Interviewer: The target is a bacterial type II toxin-antitoxin system RelE/ParE family toxin, or possibly one domain of it: MKYQVILSKAIRRHLNRLPGNVRNIARQQIISLSEQPRPGNAKELEGHPEHYRMWIMGKFRLVWYISEDEQSVDILYVGPKSPELYAYLGLSRTESDSR

The starting nanobody, numbered sequentially, is: QVQLQESGGGLVQAGGSLRLSCAASGTISSILRIGWYRQAPGKQREWVAGITRSGSTSYADFVKGRFTISRDNAKNTVFLQMNSLKPEDTAVYYCNRMVSIPSGPDDPWGKGTQVTVSS

Backbone model:
């Protein structure tokens, strides 16, 4: 089963501005989400069904949303951990999400 | 690129209601998440509510219970129904794609729609 991974122009721009190692790992992880949209190192955001995140190199986060109806994975954020991440995405911050 | 335009603001008394509209120039379902934001004078723009392509809704803590976000695919429009308005809701309201960092060249802010709540 394969999911369509969707990246906006804004997300592609953010990817291109990441440090090279982080960018390469993030691209590899994004590609892998098409085959396994819920990998073992992902965490579902508390209170937000179908919204997941993972760490990249300790200080960066990849955040995505899964639509089973559309068989799609929408990349919502890639970049450093930021309190603004959850405010602009409409996702609540919790102790488990902040970590 | 689908453009979004705000409308429906106005002057109301406290306790009153308004319905804001976010009209899309193209198919609104091509946009994963649409959010309403507001900015009062001298304050930073803040998220108010959001709706996904699948219809899931979310709200900031300060507006839960008073505002309802909805979408009408036939009208290519997202609505924000605002009830029990308070003077602190006075702001310019904007809709935009809910992206990780708002206001890039790909997702510019519109002119917004002014909501003024008098006591």
């Amino acid at each position: 089963m394969k999911y369509q991974v969707i990246l906006s122009k804004a997300i592609r721009r953010h990817l291109n501005r990441l440090p090279g190692n982080v960018r390469n790992i993030a691209r590899q992880q994004i590609i892998s989400l098409s085959e396994q949209p819920r990998p073992g190192n992902a965490k579902e955001l508390e209170g937000h069904p179908e919204h997941y995140r993972m760490w990249i190199m300790g200080k960066f986060r990849l955040v995505w949303y899964i639509s089973e109806d559309e068989q799609s994975v929408d990349i919502l954020y890639v970049g450093p951990k930021s309190p603004e991440l959850y405010a602009y995405l409409g996702l609540s911050r919790t102790e488990s999400d902040s970590r | 690129q689908v453009q979004l335009q705000e409308s429906g603001g106005g002057l109301v008394q406290a306790g009153g209601s308004l319905r804001l509209s976010c009209a899309a120039s193209g198919t609104i379902s091509s946009i994963l998440r649409i959010g309403w934001y507001r900015q009062a004078p001298g304050k930073q723009r803040e998220w108010v509510a959001g709706i996904t392509r699948s219809g899931s809704t979310s709200y900031a803590d300060f507006v839960k219970g008073r505002f309802t976000i909805s979408r009408d695919n036939a009208k290519n429009t997202v609505f924000l129904q605002m009830n029990s308005l308070k003077p602190e809701d006075t702001a310019v309201y904007y809709c935009n794609r809910m992206v990780s960092i708002p206001s890039g060249p790909d997702d510019p802010w519109g002119k917004g729609t002014q909501v003024t709540v008098s006591s």

Designer: All structures and binding effects here are computed, not measured.

Interviewer: Is the S58R mutant going to bind the target worse?

Designer: Yes, it is predicted to be worse. The binder's S58, in CDR2, has no stable contact to lose, and the arginine mutant has no reliable pose, so the contacts don't explain the drop. The starting design remains our template.

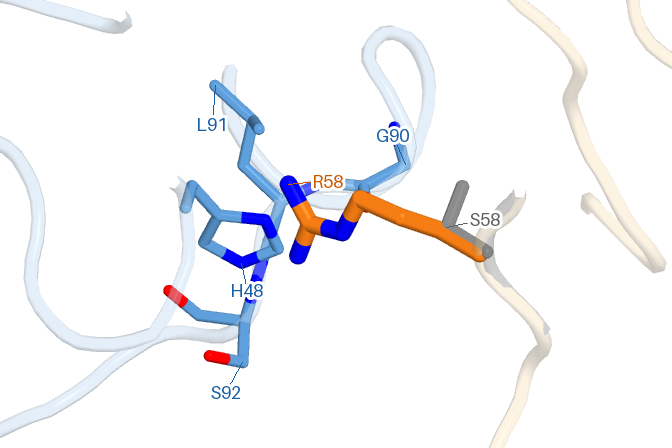
S58R overlaid on the template's pose, with the old side chain gray, the new one orange, and target H48, G90, L91 and S92 blue. The close-ups each come from a single predicted structure, whose polar contacts are dashed; some don't hold up in repeat predictions, and the text doesn't count them.

Interviewer: Can you say whether the binder attaches better after V99I/D106K?

Designer: No, less well in the prediction, with an uncertain pose. In CDR3, V99 only grazes target Y88 and L89, while D106 rests against target K9 and forms a salt bridge with R13. Lysine there might repel both, though the mutations aren't separated.

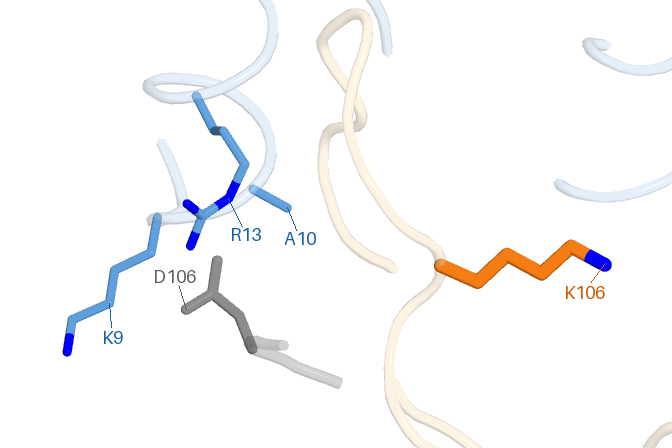
D106K overlaid on the template's pose, with target K9, A10 and R13.

Interviewer: Does R33H/S54F make it bind better?

Designer: No, predicted binding is worse, and the pose is unreliable. R33 in CDR1 lies against target H51 and hydrogen-bonds to it; S54 in CDR2 just brushes target Y65. Histidine may lack the reach, or phenylalanine may be too bulky.

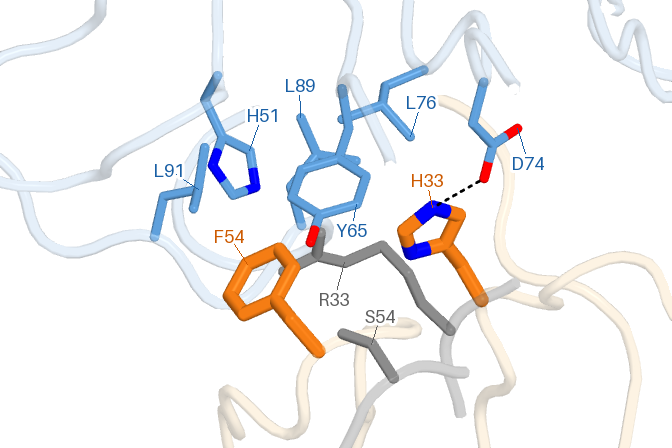
R33H/S54F with target H51, Y65, D74 and L76.

Interviewer: In what direction, if any, would I34M/P102G move binding?

Designer: Downward, by the prediction, with no dependable pose. I34 in CDR1 makes no lasting contact, but P102 in CDR3 sits against target Y88. Glycine removes that ring and could loosen the loop, although methionine may share the blame.

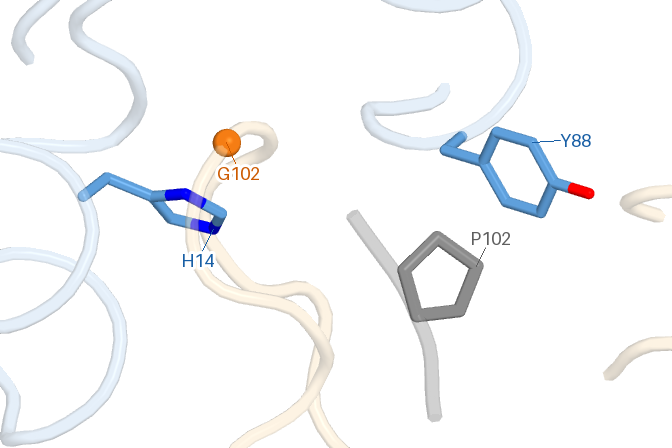
P102G overlaid on the template's pose, with target H14 and Y88.

Interviewer: Is D106E going to bind worse?

Designer: Yes, it is expected to. Glutamate keeps the charge that pairs with target R13, yet the mutant cannot be placed with confidence. Charge alone seems insufficient here; aspartate's shorter reach may matter too.

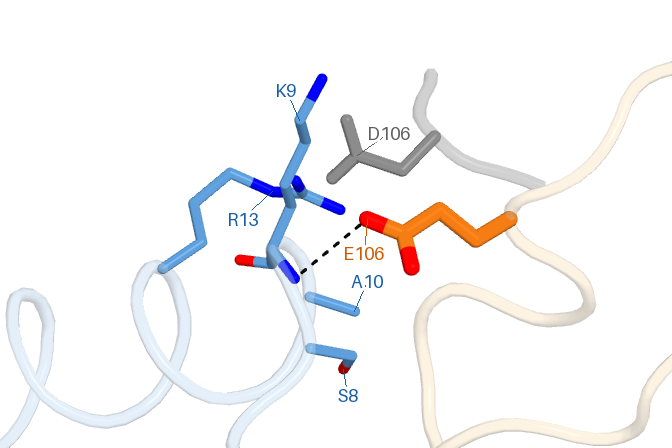
D106E with target S8, K9, A10 and R13.

Interviewer: Would the binder attach better after S58T/P102W?

Designer: No, the modelled attachment is weaker and the pose doubtful. S58 has no regular partner, while tryptophan replaces the compact proline against target Y88. Crowding is plausible, but threonine's part is unknown.

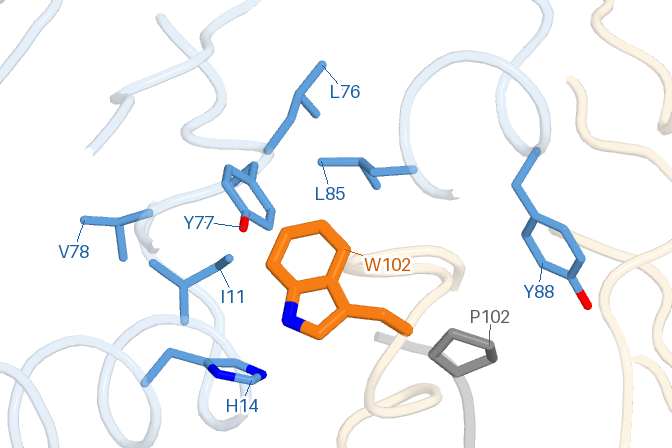
P102W with target H14, Y77, L85 and Y88.

Interviewer: Does S54N/S100G improve binding?

Designer: Yes, predicted binding rises sharply, and this becomes the template. In CDR3, S100 leans on target Y77, whereas G100 makes a backbone-to-backbone hydrogen bond with L76 in a target strand. Losing the side chain may let the loop approach closer. N54 only skims target Y65 and D69, but I can't exclude its contribution.

The pose also shifts. The binder's L32 meets target S67, and R33 gains Y65 and a hydrogen bond to the L89 backbone. Meanwhile, the binder's R53 loses its bonds to target S72 and D74, and M98 leaves L89.

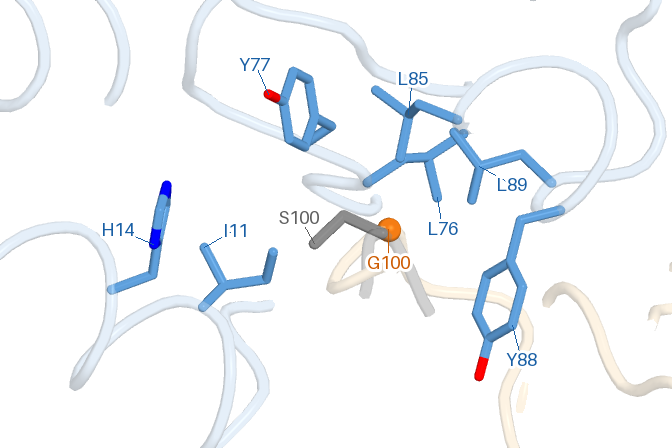
S100G with target L76, Y77, Y88 and L89.

Interviewer: Which way, if any, would P105F move binding?

Designer: Steeply downward in the prediction, with no trustworthy pose. P105 has no persistent contact in this template, so lost contacts don't explain it. Proline may help shape CDR3, or phenylalanine may not fit.

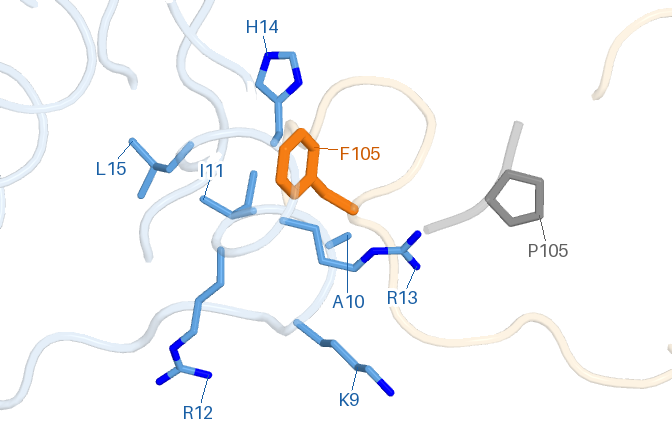
P105F overlaid on the template's pose, with target K9, A10, R13 and H14.

Interviewer: Is T52I/S58F going to bind worse?

Designer: No, it is predicted to bind better, and it becomes the template. In CDR2, isoleucine keeps threonine's contact with target Y65, and its more hydrophobic surface may suit that ring. S58 grazes target G90, while F58 has no stable partner. Neither mutation can take sole credit.

As the pose shifts, the binder's R53 regains its salt bridge to target D74, N54 hydrogen-bonds to Y65, and R97 makes a backbone hydrogen bond with Y88. The binder's L32 loses target Y65 and S67, and R33 loses Y65.

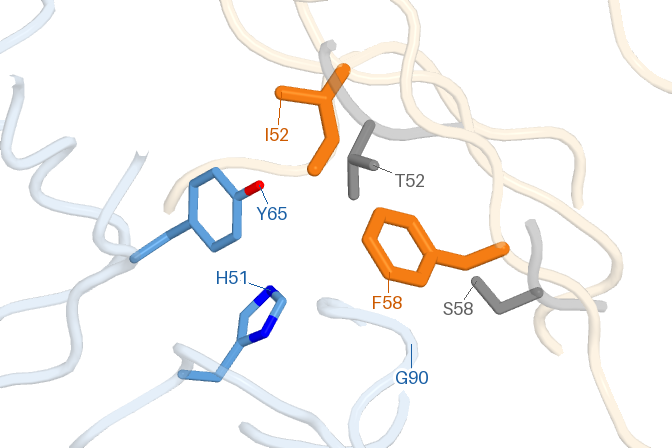
T52I/S58F with target H51, Y65 and G90.

Interviewer: Can you say whether it attaches better after R33T/I101V?

Designer: No, it is predicted to attach far less well, and the pose is uncertain. R33 hydrogen-bonds to target H51 and touches L76, while I101 in CDR3 nestles against target Y77 and L85. Both replacements are shorter, so either could leave a gap.

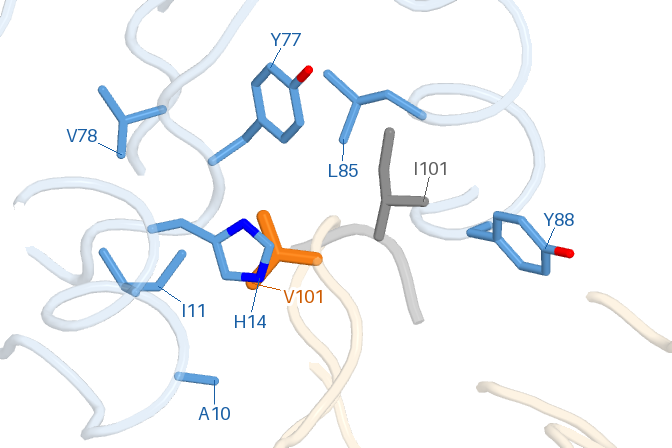
I101V with target H14, Y77, L85 and Y88.

Interviewer: Does N96V/D107N strengthen binding?

Designer: No, computed binding is much worse. In CDR3, valine brushes target Y88 just as asparagine does. N107 loses aspartate's faint touch on target A10, which the binder's D106 now contacts. These small changes don't explain the drop, though removing a negative charge near the target's basic helix might matter.

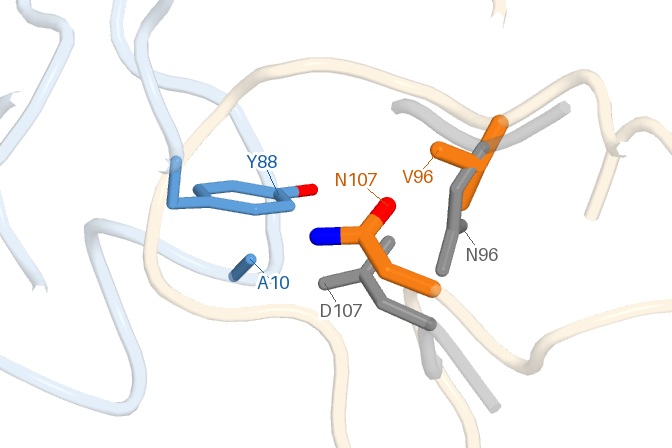
N96V/D107N with target A10 and Y88.

Interviewer: In what direction would R97F move binding, if at all?

Designer: Upward, in the prediction, so it joins the template. This CDR3 position keeps its backbone hydrogen bond with target Y88, and the binder's I101 gains contact with target E84. Phenylalanine adds no contact itself, so it may act indirectly, by settling the loop or removing a positive charge.

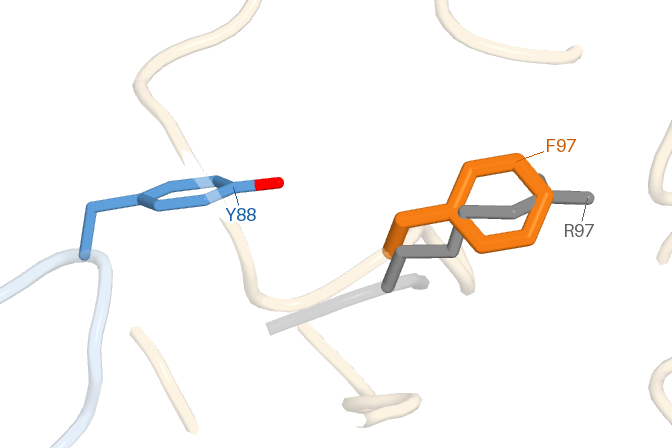
R97F with target Y88.

Interviewer: Is R33S/P102R going to bind worse?

Designer: Yes, far worse by the prediction, with no credible pose. R33 now spans target H51, Y65 and L76, which serine is probably too short to do. The other mutation puts a long, charged chain where proline meets target Y88, so either could be responsible.

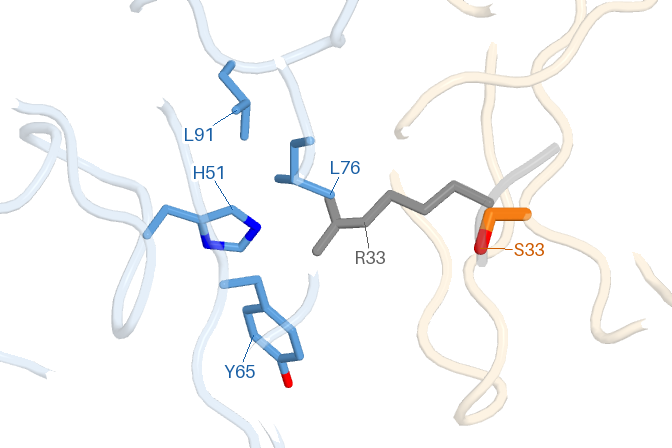
R33S overlaid on the template's pose, with target H51, Y65, L76 and L91.

Interviewer: Would it attach better after L32W/P102E?

Designer: No, attachment is expected to be much weaker, and the pose is unresolved. L32 in CDR1 fits against target I6 and D74, where tryptophan may be too large. Glutamate might also be a poor substitute for proline's nonpolar contact with target Y88.

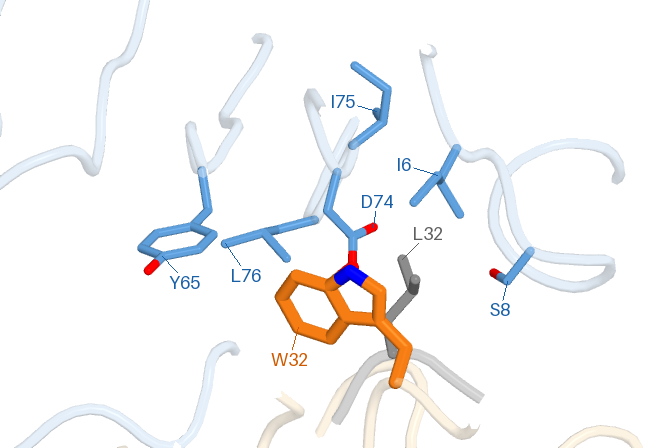
L32W with target I6, Y65, D74 and L76.

Interviewer: Does G100S/D107P make it bind better?

Designer: No, predicted binding falls a long way. Serine touches target Y77, Y88 and L89 but loses glycine's backbone bond with L76. In this template, D107 forms salt bridges with target R13 and R17 and hydrogen-bonds to H14; proline keeps none of that.

The binder's V99 also loses target L76, and I101 loses Y77 and E84. New contacts from P102 to target H14 and P80, and from D106 to A10, apparently don't compensate. The result fits a preference for glycine at 100 without isolating it.

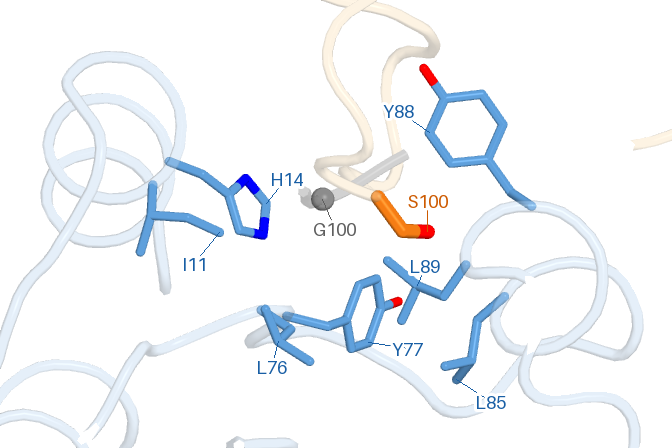
G100S with target L76, Y77, Y88 and L89.

Interviewer: Which way, if any, would F58Y/S103T move binding?

Designer: Neither; predicted binding stays about level, and the template stands. Y58 just reaches target H51, where F58 has no steady partner. In CDR3, threonine retains the hydroxyl and the hydrogen bond that S103 makes to target R17.

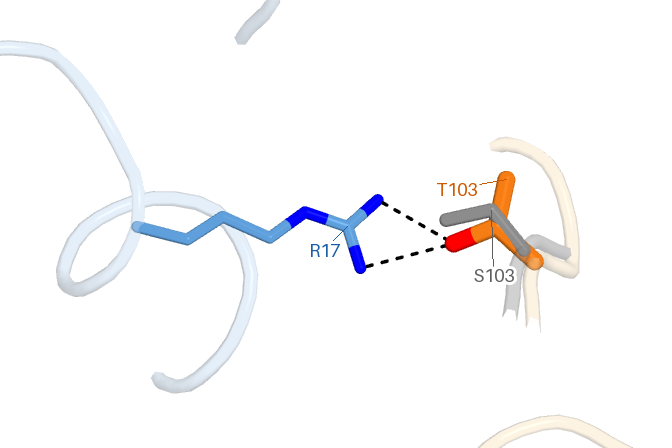
S103T with target R17.

Interviewer: Is V99I on its own going to bind worse?

Designer: Yes, it is predicted to be much worse. V99 now fits against target I11 and L76. Isoleucine keeps I11 but loses L76, and the binder's I101 loses target E84. The spot seems so snug that one extra carbon disturbs the loop.

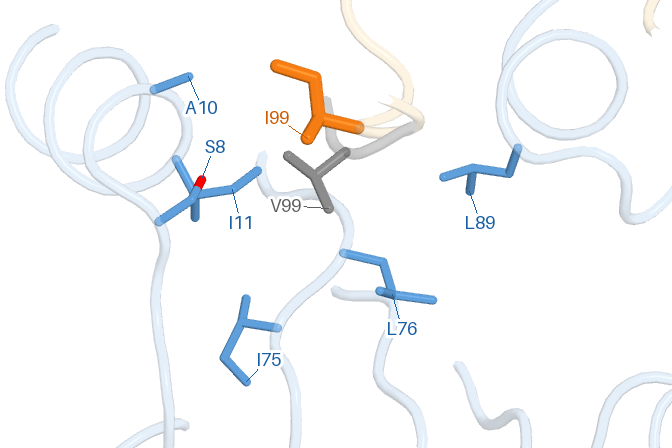
V99I with target I11, I75, L76 and L89.

Interviewer: Can you say whether it attaches better after I101L/P102M?

Designer: No, about as before in the prediction, so the template is unchanged. Leucine keeps target Y77, E84 and Y88 while losing L85, and methionine still lies against Y88. Proline therefore seems replaceable at 102, at least by a flexible nonpolar residue in this pairing.

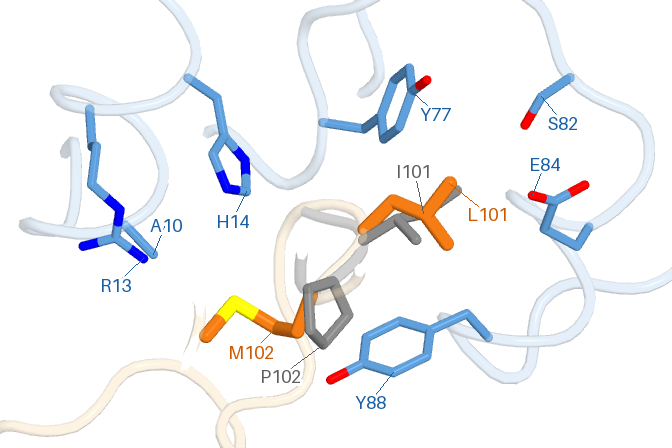
I101L/P102M with target Y77, E84 and Y88.

Interviewer: Does R53S/Y59D improve binding?

Designer: No, modelled binding is far worse. In CDR2, R53 forms salt bridges with target E70 and D74 and hydrogen-bonds to S72; serine offers only a hydrogen bond to Y65. Position 59 has no stable contact either way. The binder's L32 gains target Y65, S67 and E70, but F97 loses its bond with Y88, and I101 loses E84. The missing salt bridges are a likely cause, although Y59D could contribute.

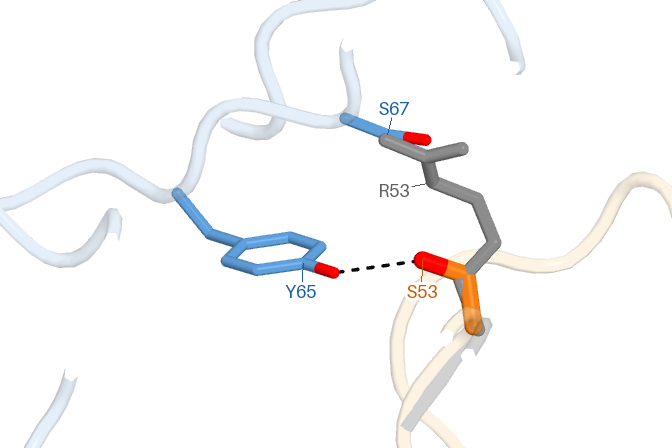
R53S, with the template overlaid on the mutant's pose, beside target Y65 and S67.

Interviewer: Which design comes out best overall?

Designer: The template carrying T52I/S54N/S58F/R97F/S100G, which has a confident modelled interface and is predicted to bind far better than the start: QVQLQESGGGLVQAGGSLRLSCAASGTISSILRIGWYRQAPGKQREWVAGIIRNGSTFYADFVKGRFTISRDNAKNTVFLQMNSLKPEDTAVYYCNFMVGIPSGPDDPWGKGTQVTVSS

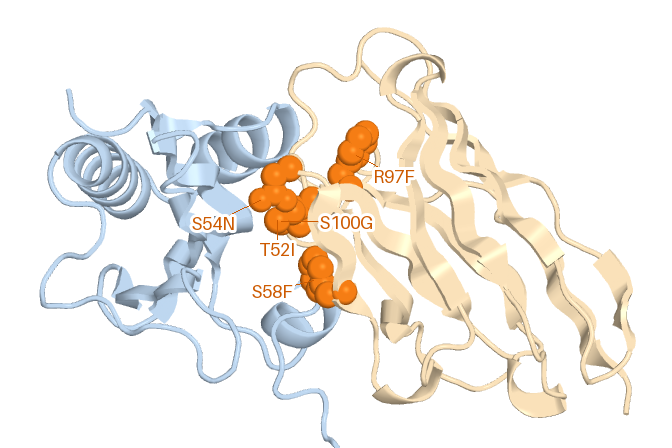
The whole final complex, with the target pale blue, the binder pale orange, and side chains that differ from the start as orange spheres.

Interviewer: What does this target want from a binder?

Designer: The predictions favor a closely fitted CDR3: valine at 99 against target I11 and L76, glycine at 100 bonding to the L76 backbone, and nonpolar residues at 101 and 102 against Y88. The binder's F97, preferred over arginine, and its framework Y37 and W109 also meet Y88, while W47 covers target G90.

They also favor complementary polar groups: the binder's D106, D107 and a hydroxyl at 103 toward the target helix bearing R13, H14 and R17, and the binder's R53 toward acidic E70 and D74. The binder's L32, long R33 and I52 cover the target strands around I6, H51 and Y65, though support for these residues comes from paired mutations.

The clearest things to avoid are the single mutations predicted to weaken binding: S58R, V99I, P105F and D106E. Paired mutants also caution against shortening R33 or R53, removing the charge at 107, and putting glycine, tryptophan or a charged residue at 102.